Scientist: The target is the AgmX/PglI C-terminal domain-containing protein from Archangium, possibly just one domain of it.

Target sequence: VPPAAEPPSSIEEGEEPMPELPPGTWDPEEVRVALRAVQPLVRECLVDAALRHPGAQTVRLRFTLEARGERGGFQRPEVVESTLQDPFVLACLLDAFADTQFSAPPGKAPLTLTHPFHFRPRKDGGP

Starting nanobody, numbered sequentially along the chain: DVQLQASGGGSVQAGGSLRLSCVASQNISDVTYMGWYRQVPGSQRERVALIYKDDILAAGSVEGRFTISRDNAKNSIYLQMNNLKPEDSAVYYCRAIYEGSYWGQGTQVTVSS

Folding the sequences together gives this model.
Amino acid sequence: VPPAAEPPSSIEEGEEPMPELPPGTWDPEEVRVALRAVQPLVRECLVDAALRHPGAQTVRLRFTLEARGERGGFQRPEVVESTLQDPFVLACLLDAFADTQFSAPPGKAPLTLTHPFHFRPRKDGGP
Amino acid sequence: DVQLQASGGGSVQAGGSLRLSCVASQNISDVTYMGWYRQVPGSQRERVALIYKDDILAAGSVEGRFTISRDNAKNSIYLQMNNLKPEDSAVYYCRAIYEGSYWGQGTQVTVSS
Repeated sequence: VPPAAEPPSSIEEGEEPMPELPPGTWDPEEVRVALRAVQPLVRECLVDAALRHPGAQTVRLRFTLEARGERGGFQRPEVVESTLQDPFVLACLLDAFADTQFSAPPGKAPLTLTHPFHFRPRKDGGP
Repeated sequence: DVQLQASGGGSVQAGGSLRLSCVASQNISDVTYMGWYRQVPGSQRERVALIYKDDILAAGSVEGRFTISRDNAKNSIYLQMNNLKPEDSAVYYCRAIYEGSYWGQGTQVTVSS
């Protein structure tokens, strides 16, 4: 099923498979909901980064999913690895996580994950 | 919950200086991410100057003019703004990421030509 039509992005983003989750914790789909929720703000950071940094880049973040009532959030976000030498882009990513809320089932224990974001400028977007 | 209180805004002529302060209600010695942001109505809030771990950063548009600092004994961070320009006019906010994320209320800075 093709996705909804969206305007072309100035970056290409890499695919990342869902990590294996500890049994009895968050379901993979619940984690996917959270990651999808943060994607718009992360994309803004990556688009900005691509204006200044050519080539393929990876930034790996660690964060804790927490649910309070029916709302979830990202706690204690941290950059654990980055090919970028641009701390302002890294700060943008930390803000994106801190700003994002998502729907989450109640009663879930906190879950700490590390997730990579792969991206590069689009080759066809150049002058 | 952490409370952040920003102050120090006001009106100033272009070329002037202001110093913003942000006082936290809890100890900030272990806070690794704090900073100043600004927003003009109708625009996205933008990052101005940040402290992340041991790194201090200023946005390119304010580099050399604005300096962020922290004083753990006073639970405060500061933004020294020199050589102010009309485009620096905005509401300035402080932020800290502790366990969760906390924002101060804004303080208005107005720079006239």

None of these binders has been made or tested; structures and binding effects alike are predictions.

The first candidate combines Leu57→Ala in CDR2 and Glu99→Asp in CDR3. Leu57 rests on the target's Pro87 and Phe88, and Glu99 forms a salt bridge with its Arg76. Does predicted binding improve over the starting nanobody?

Colleague: Yes, it improves, making this the working design. Ala57 keeps both contacts, while Asp99 lies against Arg76 and pairs with it through a backbone hydrogen bond. The binder's Leu50 also gains the target's Pro87, and Ile97 its Leu94. Shorter side chains may allow closer seating, though neither mutation can be credited alone.

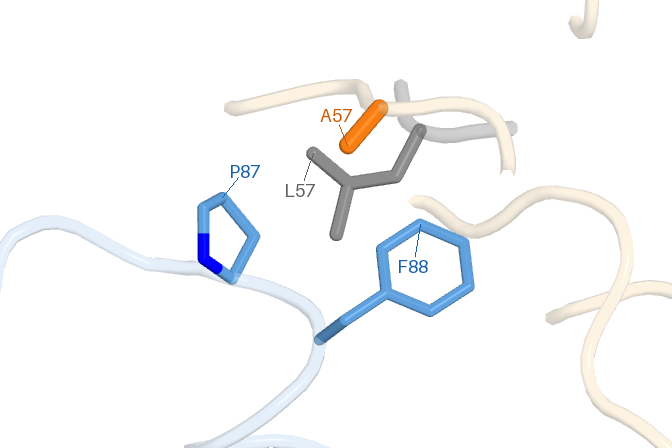
Leu57→Ala beside the target's Pro87 and Phe88, with the old side chain gray, the new one orange and target residues blue. Only one of the repeated predictions is pictured each time, with dashes for its possible hydrogen bonds; the text follows the consensus of the predictions, so the two can differ.

Scientist: Take Thr32→Asp in CDR1, with Ile97→Lys and Asp99→His in CDR3. Thr32 grazes the target's Pro77, Ile97 contacts its Pro77 and Leu94, and Asp99 holds its Arg76. Is this predicted to bind worse than the working design?

Colleague: Yes, it binds worse in the model. Asp32 approaches the target's like-charged Glu78, Lys97 loses Leu94, and His99 lacks the backbone hydrogen bond. Any of these could contribute.

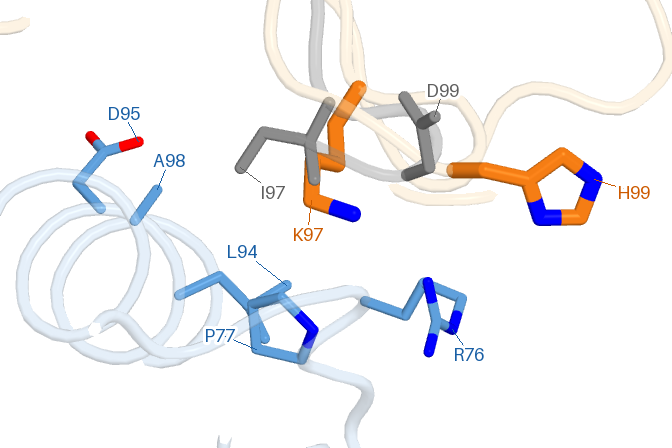
Ile97→Lys and Asp99→His near the target's Arg76, Pro77 and Leu94.

Scientist: Leu50 in CDR2 sits against the target's Pro87, Phe88 and Ala91. Assess whether Leu50→Asp damages predicted binding.

Colleague: It does, severely. The complex can't be modelled with confidence, so the new contacts are unknown. Burying a carboxylate against that nonpolar patch would probably cost hydration with nothing in return.

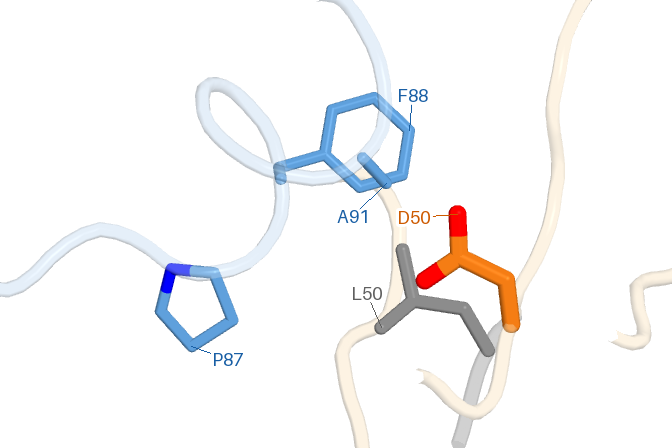
Leu50→Asp with the target's Pro87, Phe88 and Ala91.

Scientist: How would you categorise the predicted effect of Ile97→Met, where the isoleucine touches the target's Pro77 and Leu94?

Colleague: Affinity-enhancing in the model, so it joins the working design. Met97 keeps Leu94 but leaves Pro77. The binder's Tyr52 gives up a hydrogen bond to the target's Val79 backbone and settles against its Pro87 and Leu90. A flexible, unbranched side chain may permit better packing along the helix.

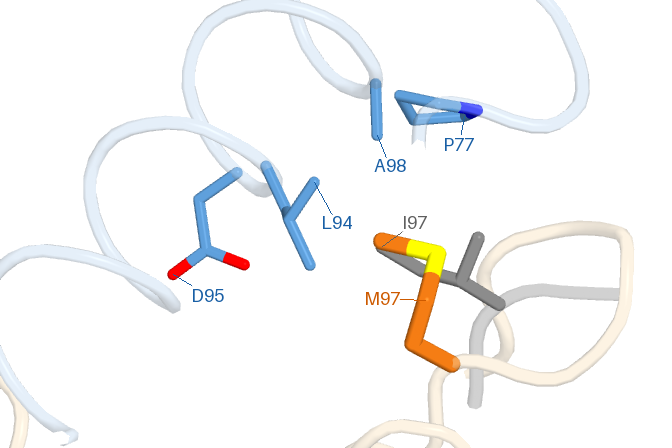
Ile97→Met near the target's Pro77, Leu94 and Ala98.

Scientist: Tyr33 in CDR1 lies on the target's Ala91 and Leu94 and hydrogen-bonds to its Asp95. Does Tyr33→Phe give better predicted affinity than the working design has?

Colleague: No, far poorer predicted affinity. The ring keeps both nonpolar contacts, but the hydrogen bond disappears, and the binder's Met97 slips off Leu94. Since only a hydroxyl is removed, its bond to Asp95 is probably important.

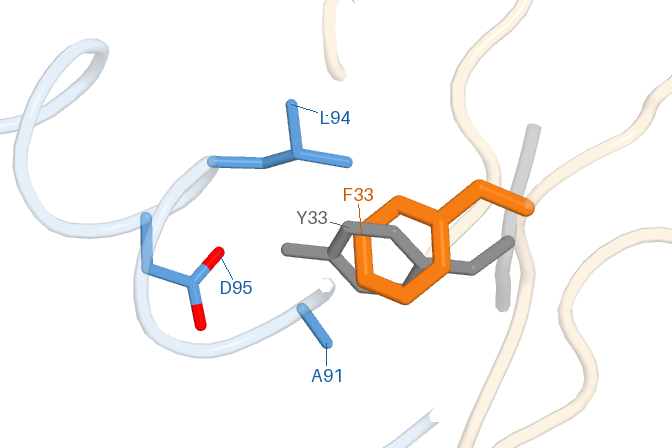
Tyr33→Phe beside the target's Ala91, Leu94 and Asp95.

Scientist: The binder's Arg95, in CDR3, forms salt bridges with the target's Asp95 and Asp99. Does Arg95→Tyr improve predicted binding?

Colleague: No, predicted binding declines. The tyrosine hydrogen-bonds to Asp95, but both salt bridges are gone. A neutral donor apparently can't replace a positive charge serving two carboxylates.

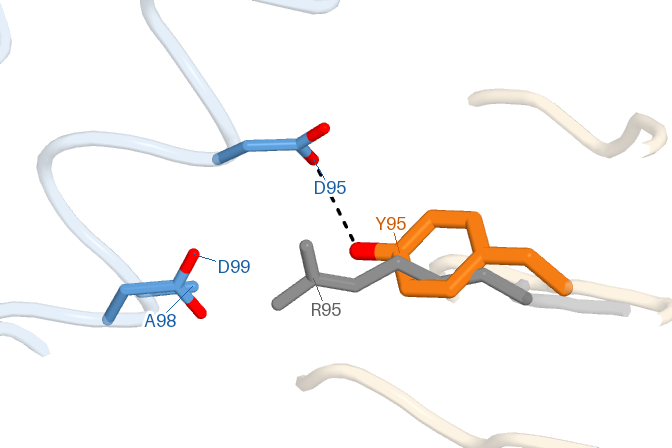
Arg95→Tyr with the target's Asp95, Ala98 and Asp99.

Scientist: Ala58 in CDR2 only brushes the target's Phe88. Is the binder expected to be worse after Ala58→Tyr?

Colleague: No, it is expected to bind about the same, and the alanine stays. Tyr58 also just skims Phe88, so its ring seems to find little extra surface to cover.

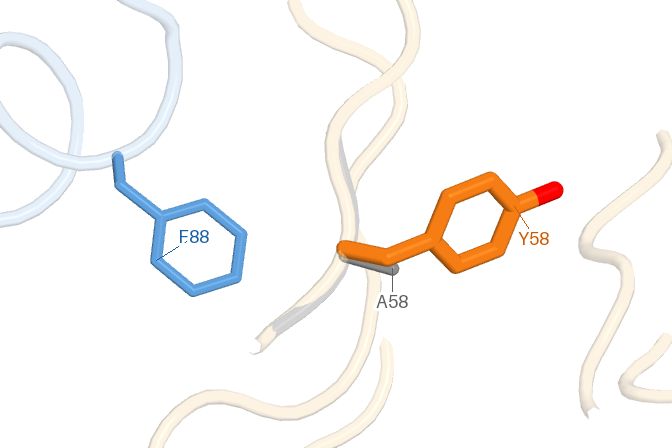
Ala58→Tyr near the target's Phe88.

Scientist: Does Asp54→Glu damage predicted binding? That CDR2 aspartate has no lasting contact with the target.

Colleague: It doesn't; predicted binding is stable, and the working design is unchanged. Glu54 makes no lasting contact either, and keeping the same charge away from the interface presumably alters little.

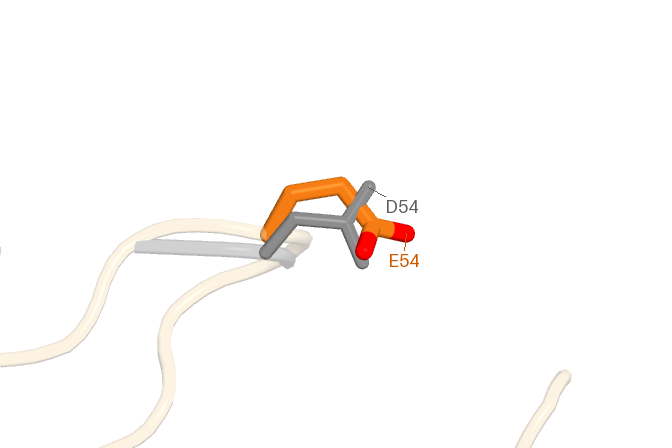
Asp54→Glu, with no target residue close enough to draw.

Scientist: Categorise Ile56→Val together with Arg95→Asp. Ile56 in CDR2 grazes the target's Pro87, and Arg95 bridges its Asp95 and Asp99.

Colleague: Strongly affinity-reducing, by prediction. Val56 drifts out of contact, and the new aspartate puts negative charge beside the target's Asp95, which also loses its hydrogen bond from the binder's framework Tyr37. Charge reversal is the likelier cause, given the decline with tyrosine at 95, but it isn't isolated here.

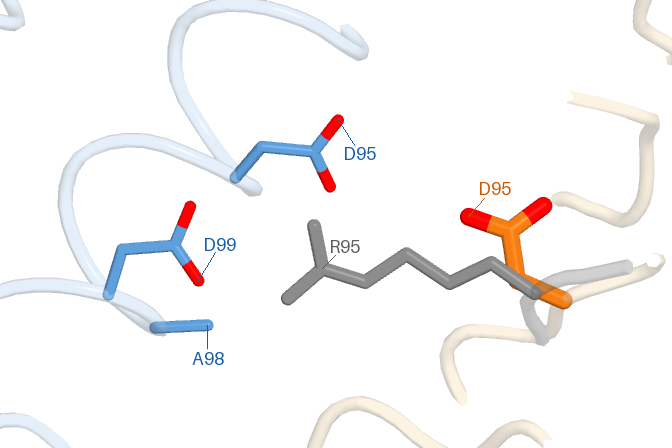
Arg95→Asp with the target's Asp95, Ala98 and Asp99.

Scientist: Consider Val31→Phe and Thr32→Ile in CDR1, plus Ser101→Gly in CDR3. Val31 has no persistent contact, Thr32 now brushes the target's Leu94, and Ser101 its Ala98. Do they give better predicted affinity?

Colleague: Yes, better predicted affinity, and all three enter the working design. Ile32 packs against Leu94, which Tyr33 lets go, and Met97 reaches Ala98. Phe31 stays off the target, and Gly101 remains marginal. Added nonpolar coverage of the helix is a plausible reason, but the individual contributions can't be separated.

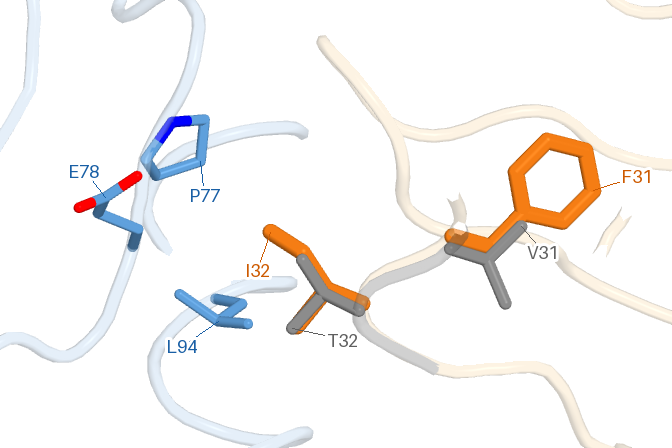
Thr32→Ile and Val31→Phe near the target's Pro77, Glu78 and Leu94.

Scientist: In this working design, Leu50 rests on the target's Phe88. Does Leu50→Ile improve predicted binding?

Colleague: No, predicted binding is on a par, so leucine stays. Ile50 touches Pro87, Phe88 and Ala91. The target's Leu94 regains the binder's Tyr33 but loses Ile32 and Tyr52, so the shifts may cancel. Unlike aspartate, either aliphatic residue appears to suit this patch.

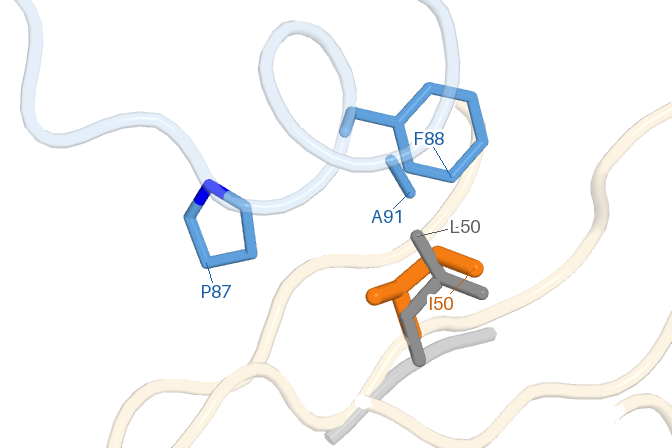
Leu50→Ile against the target's Pro87, Phe88 and Ala91.

Scientist: Tyr33 contacts the target's Ala91 and bonds to its Asp95, while Ala59 in CDR2 lies against its Phe88. Is predicted binding worse after Tyr33→Ile with Ala59→Asp?

Colleague: Yes, much worse in the model. Ile33 touches Leu90 instead and can't bond to Asp95, while Asp59 sets a charge against Phe88. The binder's Ile32 and Tyr52 lose Leu94, and Met97 loses Ala98. The missing hydroxyl fits the phenylalanine result at 33, though either mutation could be costly.

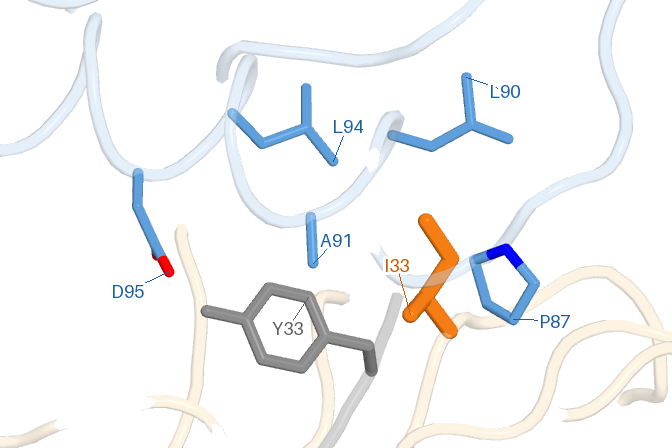
Tyr33→Ile near the target's Leu90, Ala91 and Asp95.

Scientist: Assess whether Ile32→Val, Ala58→Tyr and Asp99→Tyr together damage predicted binding. Ile32 contacts the target's Leu94, Ala58 skims its Phe88, and the binder's Asp99 bonds to the backbone of its Arg76.

Colleague: They do; predicted binding suffers badly. Val32 no longer reaches Leu94, Tyr58 remains peripheral, and Tyr99 keeps the backbone bond. Ala58→Tyr was neutral alone, which points toward the lost packing at 32 or the removal of negative charge near Arg76. These contacts don't settle which.

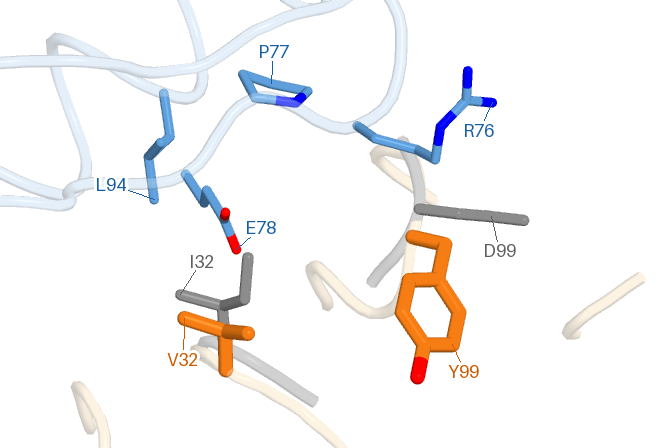
Asp99→Tyr and Ile32→Val near the target's Arg76 and Leu94.

Scientist: Where do Ile56→Lys, Ala58→Asp and Met97→Asp fall as a set? Ile56 and Ala58 lightly touch the target's Pro87 and Phe88, respectively, and Met97 covers its Leu94 and Ala98.

Colleague: They are predicted to be strongly affinity-reducing. Lys56 has no stable contact, and Asp58 presses against nonpolar Pro87 and Phe88. Asp97 keeps Ala98 but approaches the target's Asp95, and Leu94 loses the binder's residues 32, 52 and 97. Repulsion and poorer packing probably both count, though no single mutation can be blamed.

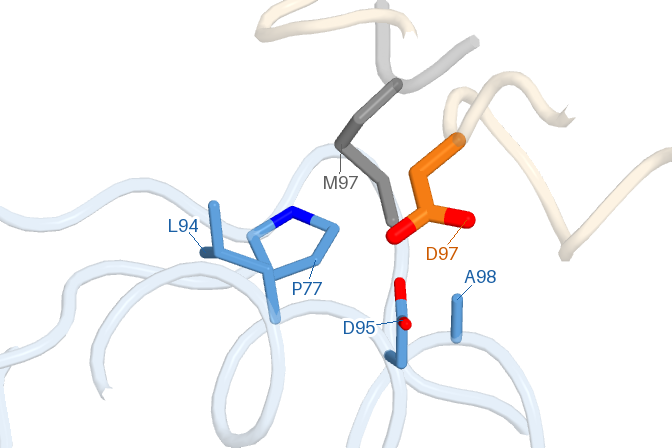
Met97→Asp near the target's Leu94, Asp95 and Ala98.

Scientist: Does Tyr33→Trp give better predicted affinity? The tyrosine has its contact with the target's Ala91 and its hydrogen bond to Asp95.

Colleague: No, much poorer predicted affinity. Trp33 lies against both residues without making the hydrogen bond, and the binder's Ile32 comes off Leu94. The indole has a donor of its own, but apparently in an unsuitable place.

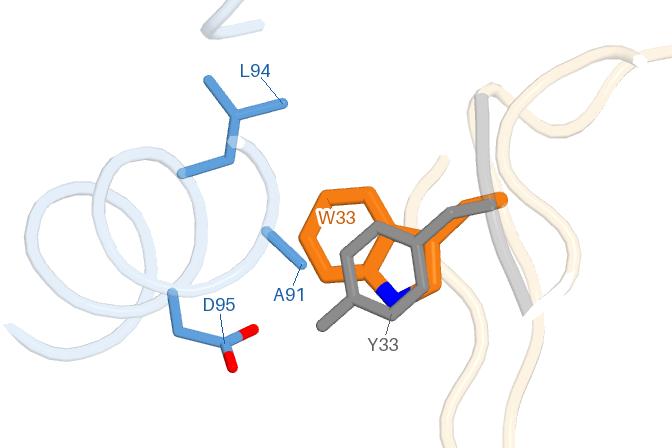
Tyr33→Trp beside the target's Ala91, Leu94 and Asp95.

Scientist: In CDR2, Asp55 grazes the target's Gln85 and Pro87, and Ala58 its Phe88. Does Asp55→Leu with Ala58→Val improve predicted binding?

Colleague: No, it comes out level, and neither is kept. Leu55 packs against Gln85 and Pro87, the binder's Leu50 gains Pro87, and Val58 stays marginal. The added contacts don't explain the unchanged result; perhaps this edge contributes little.

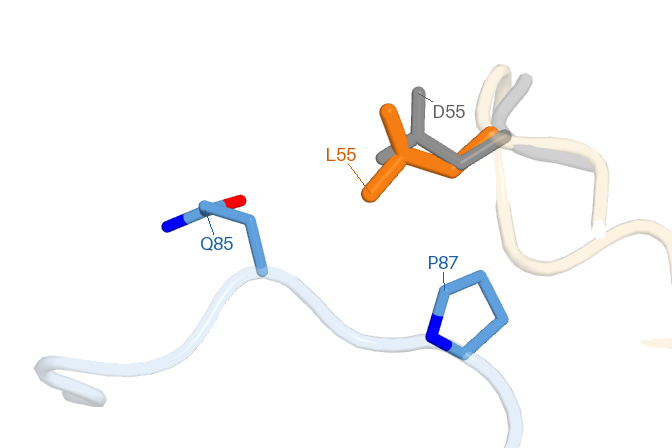
Asp55→Leu beside the target's Gln85 and Pro87.

Scientist: Is the binder predicted to be worse after Tyr33→Pro, replacing the residue that touches the target's Ala91 and bonds to its Asp95?

Colleague: Yes, far worse in the prediction. Pro33 touches Leu94, but the binder's Ile32 and Tyr52 lose it, and Arg95 loses its salt bridge to the target's Asp99. Proline may distort the backbone, and like every other replacement here it lacks the hydrogen bond to Asp95.

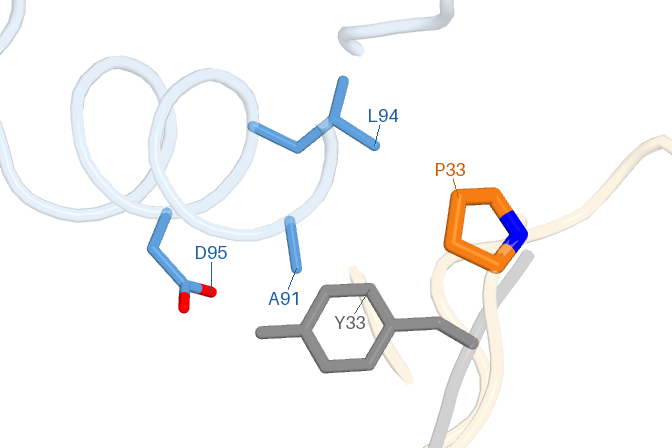
Tyr33→Pro near the target's Ala91, Leu94 and Asp95.

Scientist: Which design is best overall, and what does this target want from a binder?

Colleague: The best carries Val31→Phe, Thr32→Ile, Leu57→Ala, Ile97→Met, Glu99→Asp and Ser101→Gly. It is predicted to bind far better than the starting nanobody, with a confidently modelled interface.

Its sequence is: DVQLQASGGGSVQAGGSLRLSCVASQNISDFIYMGWYRQVPGSQRERVALIYKDDIAAAGSVEGRFTISRDNAKNSIYLQMNNLKPEDSAVYYCRAMYDGGYWGQGTQVTVSS

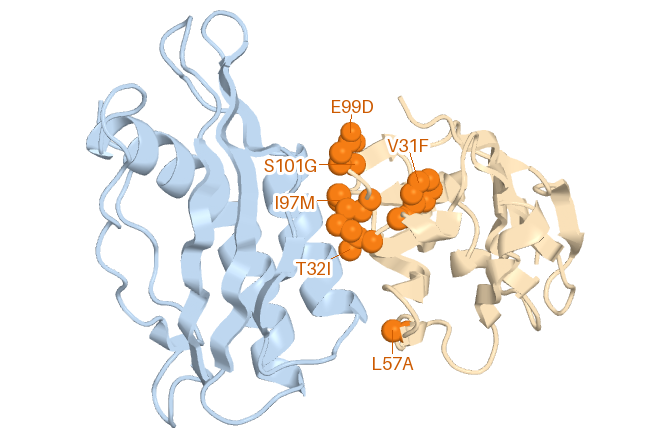
The final complex, with the target pale blue, the binder pale orange and side chains that differ from the start as orange spheres.

The predictions favor a binder that matches both the acidic and the nonpolar parts of one target helix. The target's Asp95 takes hydrogen bonds from the binder's Tyr33 and Tyr37 and salt bridges from Arg47 and Arg95, the latter also reaching the target's Asp99. Tyrosine at 33 and arginine at 95 have the clearest support; Tyr37 and Arg47 were never varied.

Around that polar core, the models favor hydrophobic side chains: leucine or isoleucine at 50, with Ala57 and Ala59, on the target's Pro87–Phe88 patch; Tyr52 across its Pro87, Leu90 and Leu94; Ile32 on its Leu94; and methionine at 97 spanning its Leu94 and Ala98. The binder's Asp99 adds a backbone bond to the target's Arg76, while positions 54, 55 and 58 tolerate the changes seen in the neutral candidates.

The predictions argue against replacing Tyr33, removing the positive charge at 95, putting carboxylates near the target's acidic residues, or burying charge against its nonpolar patch.